# A nanobody against a DUF3806 domain-containing protein

The target, a DUF3806 domain-containing protein: MDNQQFSTLMAETAEDAVNFIESTSSERPDYSLTSLALVDQLIESLSTQHLDEKEMFTYSYMLGAYLGEVYKKQAGGEWLFIEETEDEPPQTFFKNGERSIAFPGKVYHALFGQEEITMSEYIEQLLED

The starting nanobody, numbered sequentially like the target: QVQLQESGGGLVQAGGSLRLSCAASGTTLSYYPMGWYRQAPGKEREFVATIGLFGSIKYADSVKGRFTISRDNAKNTVYLQMNSLKPEDTAVYYCAVLQFGWVPSWYWGQGTQVTVSS

This is the structural model for those sequences.
Amino acid sequence: MDNQQFSTLMAETAEDAVNFIESTSSERPDYSLTSLALVDQLIESLSTQHLDEKEMFTYSYMLGAYLGEVYKKQAGGEWLFIEETEDEPPQTFFKNGERSIAFPGKVYHALFGQEEITMSEYIEQLLED
Amino acid sequence: QVQLQESGGGLVQAGGSLRLSCAASGTTLSYYPMGWYRQAPGKEREFVATIGLFGSIKYADSVKGRFTISRDNAKNTVYLQMNSLKPEDTAVYYCAVLQFGWVPSWYWGQGTQVTVSS
């Protein structure tokens, strides 16, 4: 899998997030910074539900893809998939310059109740750097 | 053990149709995005189509309007309907799934040969 194919898949995964948010909230997010309020509301709702491990990862990657596409629209960057090596497992992240960002991991921790700030606040902080 | 098995390839004349199937075991496809990719001899593997969880579908420009991806979650199977086939569609076709997790993993099928004669 090359990085262009992975980037295409992540962009389409973000579009799945758009469809899902619309189905649950009747509002269609538009990849704007303001739209992140819909992501924050959805995470809060999901965090109070009993989610199995597959659901946790599915929502984490779907919403993480959306966050990455919002960030990319503001600041550029690219998705990367790094194949397993002898020393490291496979990894996914978003790279902008020297910065590597694990958007799905951030969503996962938010769903698990381990984040102090919203995804809106997180993206704002990333953009201020 | 995740296994993907393609079927439905073969030899067909230009303008003809084929339907490829990708049956999965060891995973539940409804949780993950799926795709079809192809590789012609001496070329890099290229994107053909993807299908997401909540209605996202994308096609490569070279196949748009001729190919249709679909999934049947009850059968744990993804399909590629290929119409108006051209000699340049000749390739080995692979299905793939990105299984989400702490360590996300790509799983690929063995491939099925599609040959379009002029």

All structures and binding outcomes here were computed by a model rather than measured.

## The binding loops and their supports

The first candidate paired p.Leu53Ile in the binder's CDR2 loop with p.Pro104Leu in CDR3, and was predicted to enhance affinity over the starting design. Position 53 kept its backbone hydrogen bond to target Asp16. Leu104 lay against target Tyr61 and Thr92, as proline had, but also reached Phe6. That extra hydrophobic contact may have helped, although neither replacement was tested alone. Both were carried forward.

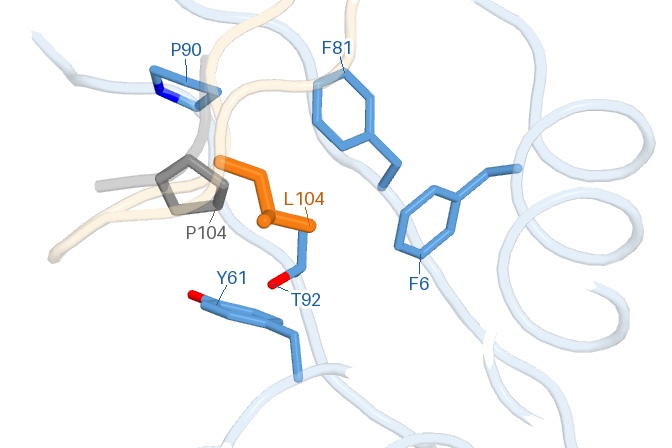
p.Pro104Leu near target Phe6, Tyr61 and Thr92, with the old side chain gray, the new one orange and target residues blue. Each close-up shows one of several predicted models, with close polar atoms joined by dashes; the text goes by what most predictions agree on, which may be fewer bonds.

With p.Tyr32Asn and p.Met34Ala in CDR1, the next candidate was a stronger predicted binder than the best design so far. Tyr32 had only grazed target Lys54, and Met34, Asn32 and Ala34 made no lasting target contact. Nearby, binder Thr28 gained a hydrogen bond to target Lys54 and binder Tyr31 met target Glu55, while contacts with target Gln5 and Leu9 were lost elsewhere. The smaller side chains may have let the loop settle differently. Both were kept.

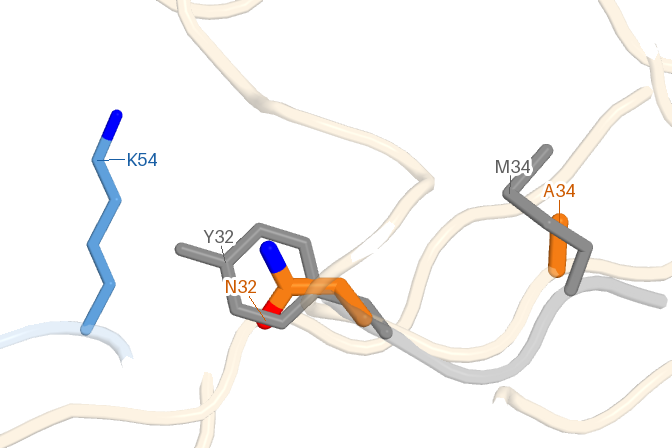
p.Tyr32Asn and p.Met34Ala, shown with target Lys54.

Against the best design so far, the CDR2 pair p.Thr50Ser and p.Ile53Arg lost heavily on predicted affinity and was discarded. Thr50 had brushed target Leu9 and Glu12, and the Ile53 backbone had bonded to target Asp16. The new complex could not be modelled reliably, so no contacts explain the drop.

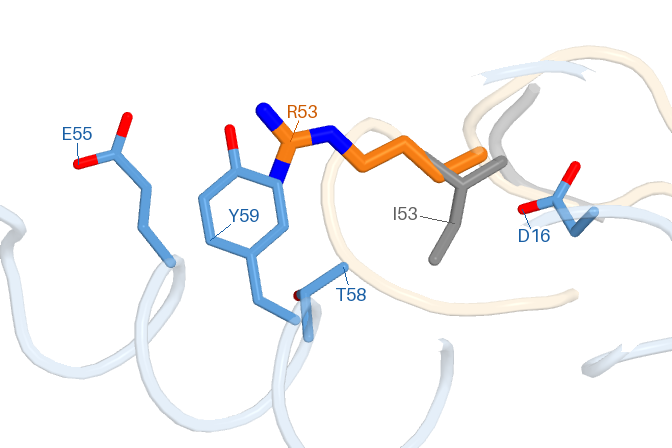
p.Ile53Arg among target Asp16, Glu55, Thr58 and Tyr59.

Together, p.Gly55Asn in CDR2 and p.Gln99Glu and p.Trp106Leu in CDR3 strengthened predicted binding. Asn55 preserved a backbone hydrogen bond to target Asp16, and position 99 still had no stable partner. Leu106 touched target Met1 but gave up tryptophan's contact with Leu9. Elsewhere, binder Tyr31 gained a hydrogen bond to target Asp52, while binder Ser56 lost one to the backbone of target Glu12. These shifts offer no clear explanation, and all three replacements joined the best design so far.

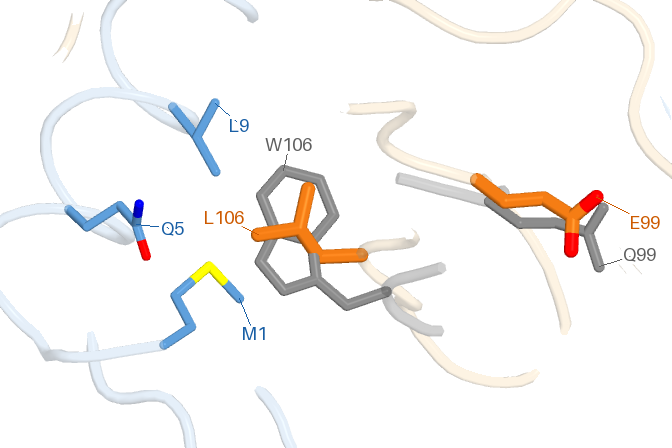
p.Trp106Leu and p.Gln99Glu, with target Met1, Gln5 and Leu9.

## Around target Tyr61 and Pro90

Combining p.Gly52Arg and p.Ser56Gln in CDR2 with p.Phe100Leu in CDR3 was predicted to reduce affinity sharply from the best design so far. Phe100 had nestled among target Thr13, Phe57, Thr58 and Tyr61, whereas leucine reached only Tyr61. Arg52 formed a salt bridge with target Asp16, but Gln56 left target Glu15 and Asp16 for Asn19, and binder Tyr31 and Ile53 lost hydrogen bonds. The salt bridge apparently could not offset these losses, and the candidate was dropped.

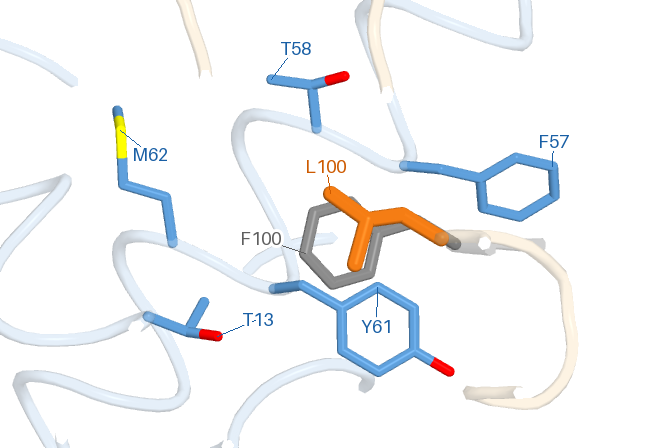
p.Phe100Leu beside target Thr13, Phe57, Thr58 and Tyr61.

As a variant of the best design so far, the CDR3 pair p.Phe100His and p.Leu104Phe was a much weaker predicted binder and was set aside. Both original side chains had rested on target Tyr61. A more polar ring at 100 or crowding at 104 could be responsible, but with no trustworthy structure this remains conjecture.

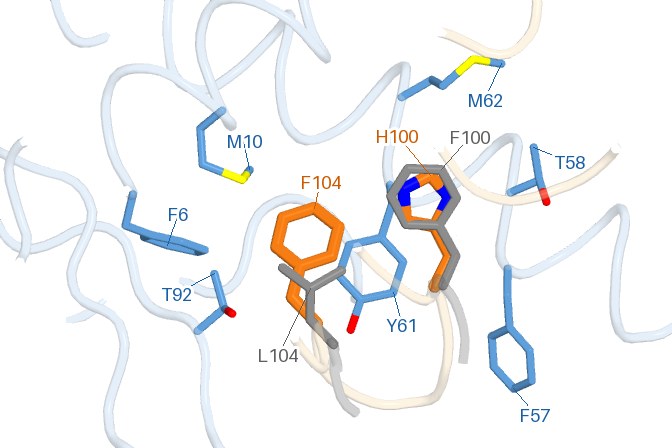
p.Leu104Phe and p.Phe100His near target Phe6, Phe57, Tyr61 and Thr92.

The candidate carrying p.Ile53Ser in CDR2 and p.Val103Tyr and p.Leu106Ile in CDR3 roughly tied with the best design so far on predicted affinity. Ser53 retained the backbone bond to target Asp16. Tyr103 extended its position's contact from target Pro90 to Pro89, and Ile106 reached target Phe81 as well as Met1. The added contacts brought no clear net benefit, so the replacements were not adopted.

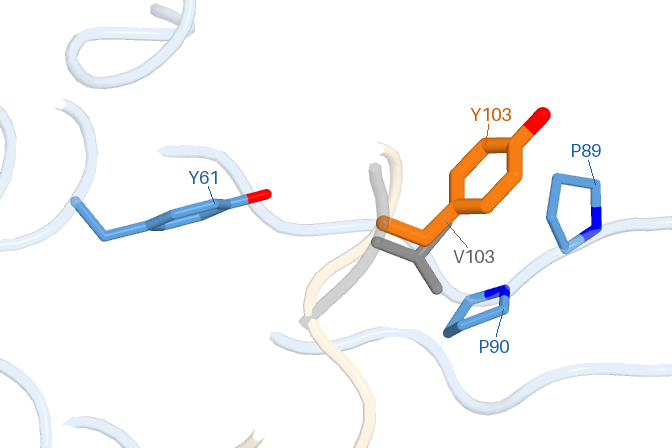
p.Val103Tyr with target Tyr61, Pro89 and Pro90.

## CDR2 at target Asp16 and Phe20

The effect of p.Ile53Thr and p.Phe54Leu, neighbours in CDR2, was to weaken predicted binding greatly. Phe54 had lain against target Asn19, Phe20 and Met62 while its backbone bonded to Asp16 and Asn19. Leucine still touched Phe20 and Met62 but lost Asn19. Thr53 added a hydrogen bond to target Asp16, while binder Asn55 and Tyr31 each lost a bond. The flat aromatic ring may seat this loop better than a branched side chain does. Neither replacement was kept.

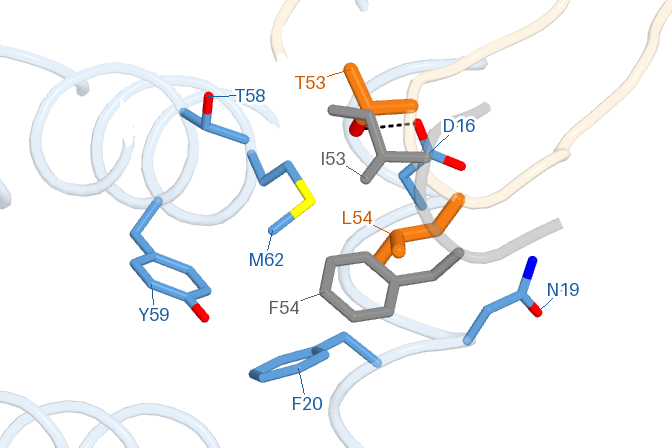
p.Phe54Leu and p.Ile53Thr near target Asp16, Asn19, Phe20 and Met62.

Compared with the best design so far, p.Gly52Ala and p.Phe54Ile in CDR2 plus p.Leu98Thr in CDR3 were predicted to cut affinity steeply. Ala52 and Thr98 made firmer contact with target Asp16 and Leu9, respectively. However, Ile54 lost target Asn19 and Met62, and binder Phe100 slipped off target Thr58. This rejected candidate again suggested a role for the ring at 54, without isolating it.

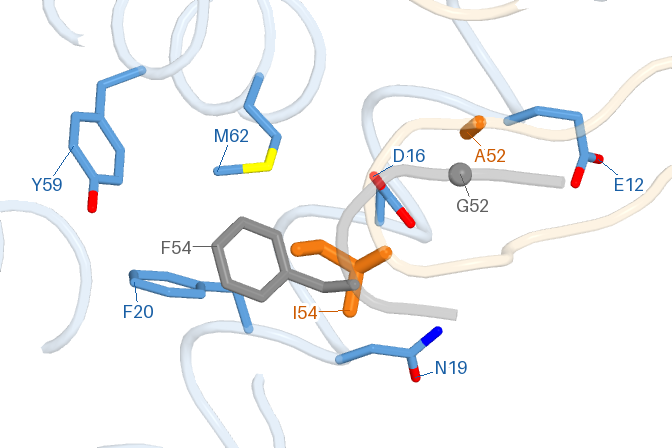
p.Phe54Ile and p.Gly52Ala with target Asp16, Asn19, Phe20 and Met62.

## CDR2 and CDR3 across the target helices

Two arginines, p.Gly52Arg in CDR2 and p.Gly101Arg in CDR3, gave a far weaker predicted binder than the best design so far. Arg52 formed salt bridges with target Glu12 and Asp16, but the backbones of binder Ile53 and Phe54 let go of Asp16. Arg101 leaned on target Phe57 and lost glycine's backbone bond to Tyr61. Having no side chain, glycine may let both loops approach closely enough for these bonds. Both glycines stayed.

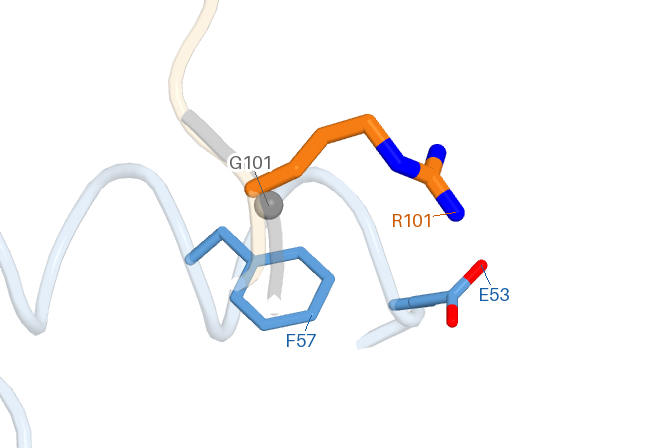
p.Gly101Arg beside target Glu53 and Phe57.

Against the best design so far, p.Lys58Arg in CDR2 with p.Phe100Lys in CDR3 lost by a wide margin on predicted affinity. Binder position 58 shifted from target Glu12 to Thr8, and CDR1 lost hydrogen bonds to target Asp52 and Lys54. Of phenylalanine's partners, Lys100 retained only target Tyr61. A flexible, charged side chain probably suited this partly aromatic patch poorly. The pair was discarded.

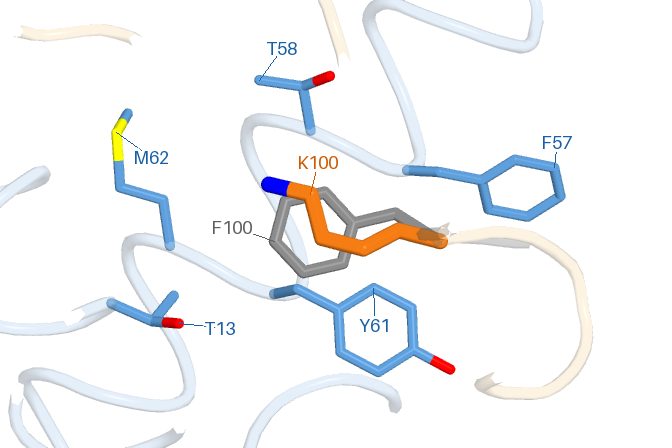
p.Phe100Lys among target Thr13, Phe57, Thr58 and Tyr61.

Bringing together p.Phe54Leu in CDR2 and p.Gly101Arg in CDR3 weakened predicted binding severely. No dependable bound arrangement emerged, so the fate of their contacts around target Phe20 and Tyr61 is unknown. Each replacement had already appeared in a much poorer candidate, and neither was retained here.

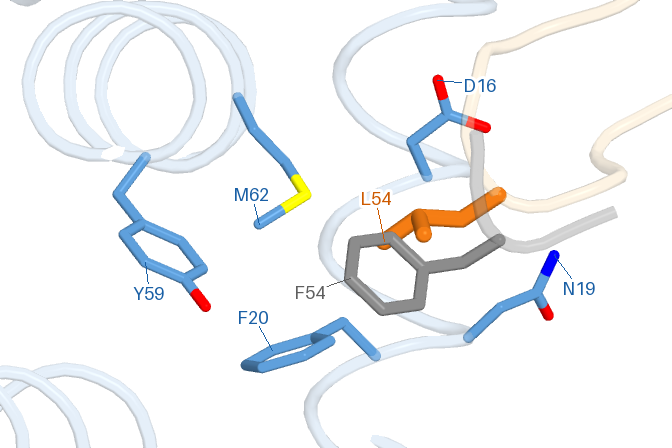
p.Phe54Leu with target Asp16, Asn19, Phe20 and Met62.

The trio of p.Phe54Leu and p.Ser56Asp in CDR2 and p.Leu106Phe in CDR3 was predicted to lower affinity far below the best design so far. Leu54 lost target Met62 and the backbone bond to Asn19. Asp56 gave up serine's hold on target Asp16 and put a negative charge beside target Glu15, where repulsion is likely. Phe106 added contact with target Leu9, but the set was not carried forward.

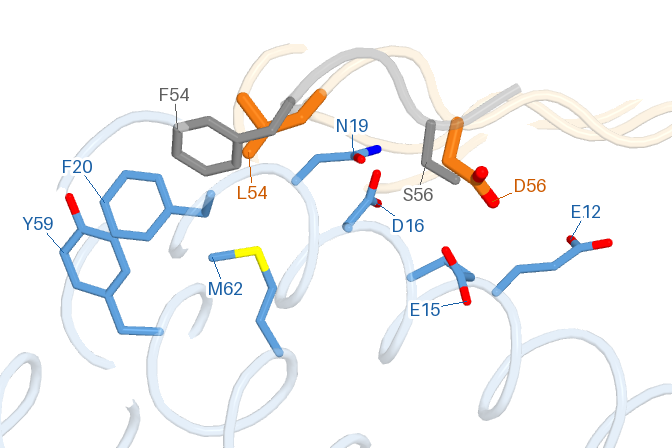
p.Phe54Leu and p.Ser56Asp near target Glu15, Asp16, Phe20 and Met62.

## CDR1 and the polar side of CDR2

With p.Tyr31Asp in CDR1 and p.Ser56Thr in CDR2, the candidate was a much weaker predicted binder than the best design so far. Tyr31 had hydrogen-bonded to target Asp52, rested against Lys54 and Glu55, and bonded through its backbone to Thr58. Aspartate kept only Lys54, perhaps being too short and too acidic for that surface. Thr56 gained hydrogen bonds to target Asp16 and Asn19, although binder Phe54 lost its own to Asn19. Both replacements were dropped.

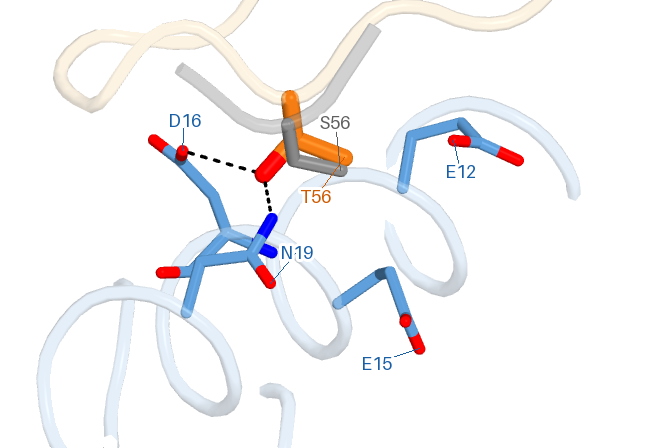
p.Ser56Thr beside target Glu12, Glu15, Asp16 and Asn19.

A candidate spanning all three loops, with p.Tyr31Ser, p.Gly52Asn and p.Leu104Ile, lost decisively to the best design so far on predicted affinity. The original residues had contacted target sites including Asp52, Asp16 and Phe6, respectively. The new binder could not be placed with confidence, leaving the cause unresolved, and it was set aside.

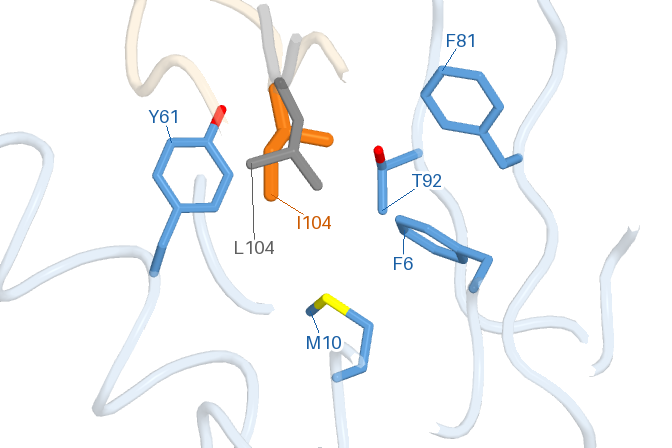
p.Leu104Ile among target Phe6, Met10, Tyr61, Phe81 and Thr92.

What p.Ser56Gly and p.Lys58Arg in CDR2 did to predicted binding was weaken it greatly. Gly56 kept the backbone bond to target Asp16 but lost serine's side-chain contacts with Glu15 and Asp16. Arg58 stayed against target Glu12 and added a salt bridge. Lost packing or a looser loop may have outweighed that bridge, though arginine itself could have contributed, since both candidates containing it fared poorly. Neither replacement was adopted.

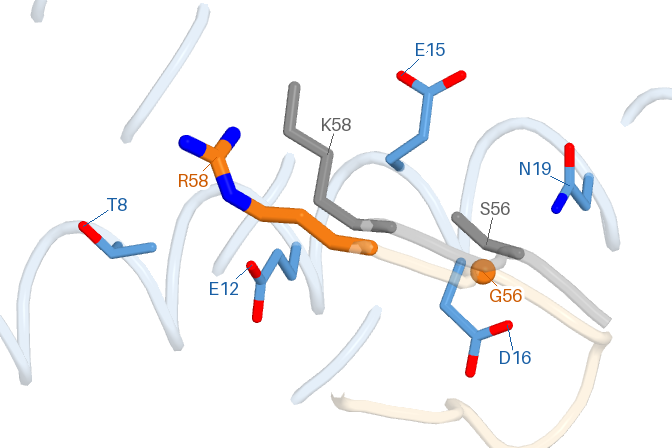
p.Ser56Gly and p.Lys58Arg with target Thr8, Glu12, Glu15 and Asp16.

## The whole interface

The best design overall was the fourth candidate, predicted to bind far better than the start and modelled with a confident interface. It carried p.Tyr32Asn, p.Met34Ala, p.Leu53Ile, p.Gly55Asn, p.Gln99Glu, p.Pro104Leu and p.Trp106Leu.

Its sequence: QVQLQESGGGLVQAGGSLRLSCAASGTTLSYNPAGWYRQAPGKEREFVATIGIFNSIKYADSVKGRFTISRDNAKNTVYLQMNSLKPEDTAVYYCAVLEFGWVLSLYWGQGTQVTVSS

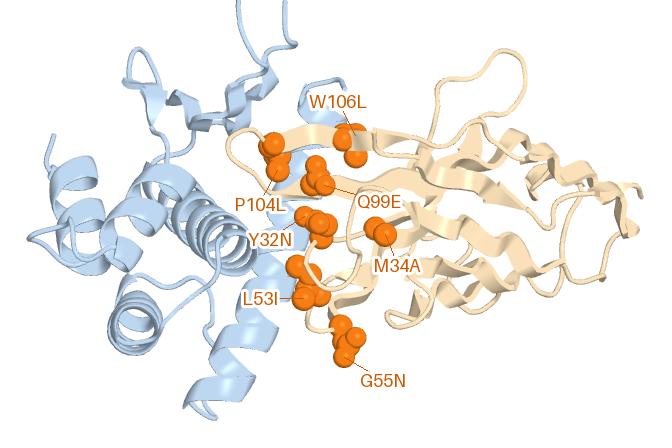
The final complex, with the target pale blue, the binder pale orange and side chains that differ from the start as orange spheres.

The predictions favored an aromatic residue in each binder loop: Tyr31 against target Asp52, Lys54 and Glu55; Phe54 against target Asn19, Phe20 and Met62; and Phe100 against target Thr13, Phe57, Thr58 and Tyr61. Every candidate that replaced one fared far worse, although always alongside other replacements.

They also favored a CDR2 backbone that hydrogen-bonds to target Asp16 from positions 53 through 56, with glycine at 52, serine at 56 and lysine at 58. In CDR3, they favored glycine at 101, bonded to target Tyr61, and a hydrophobic leucine at 104 reaching target Phe6. Binder Trp102 lay against target Phe57 and Tyr108 but was never varied. Smaller residues at binder positions 32 and 34 helped as a pair, while 53, 103 and 106 allowed some variety.

The predictions argued against bulk at binder positions 52 and 101, acidic side chains at 31 and 56, and giving up the aromatic residues. New salt bridges to the target's acidic helix never rescued a candidate, so the computed preference was for a close fit that preserves aromatic packing and backbone hydrogen bonds.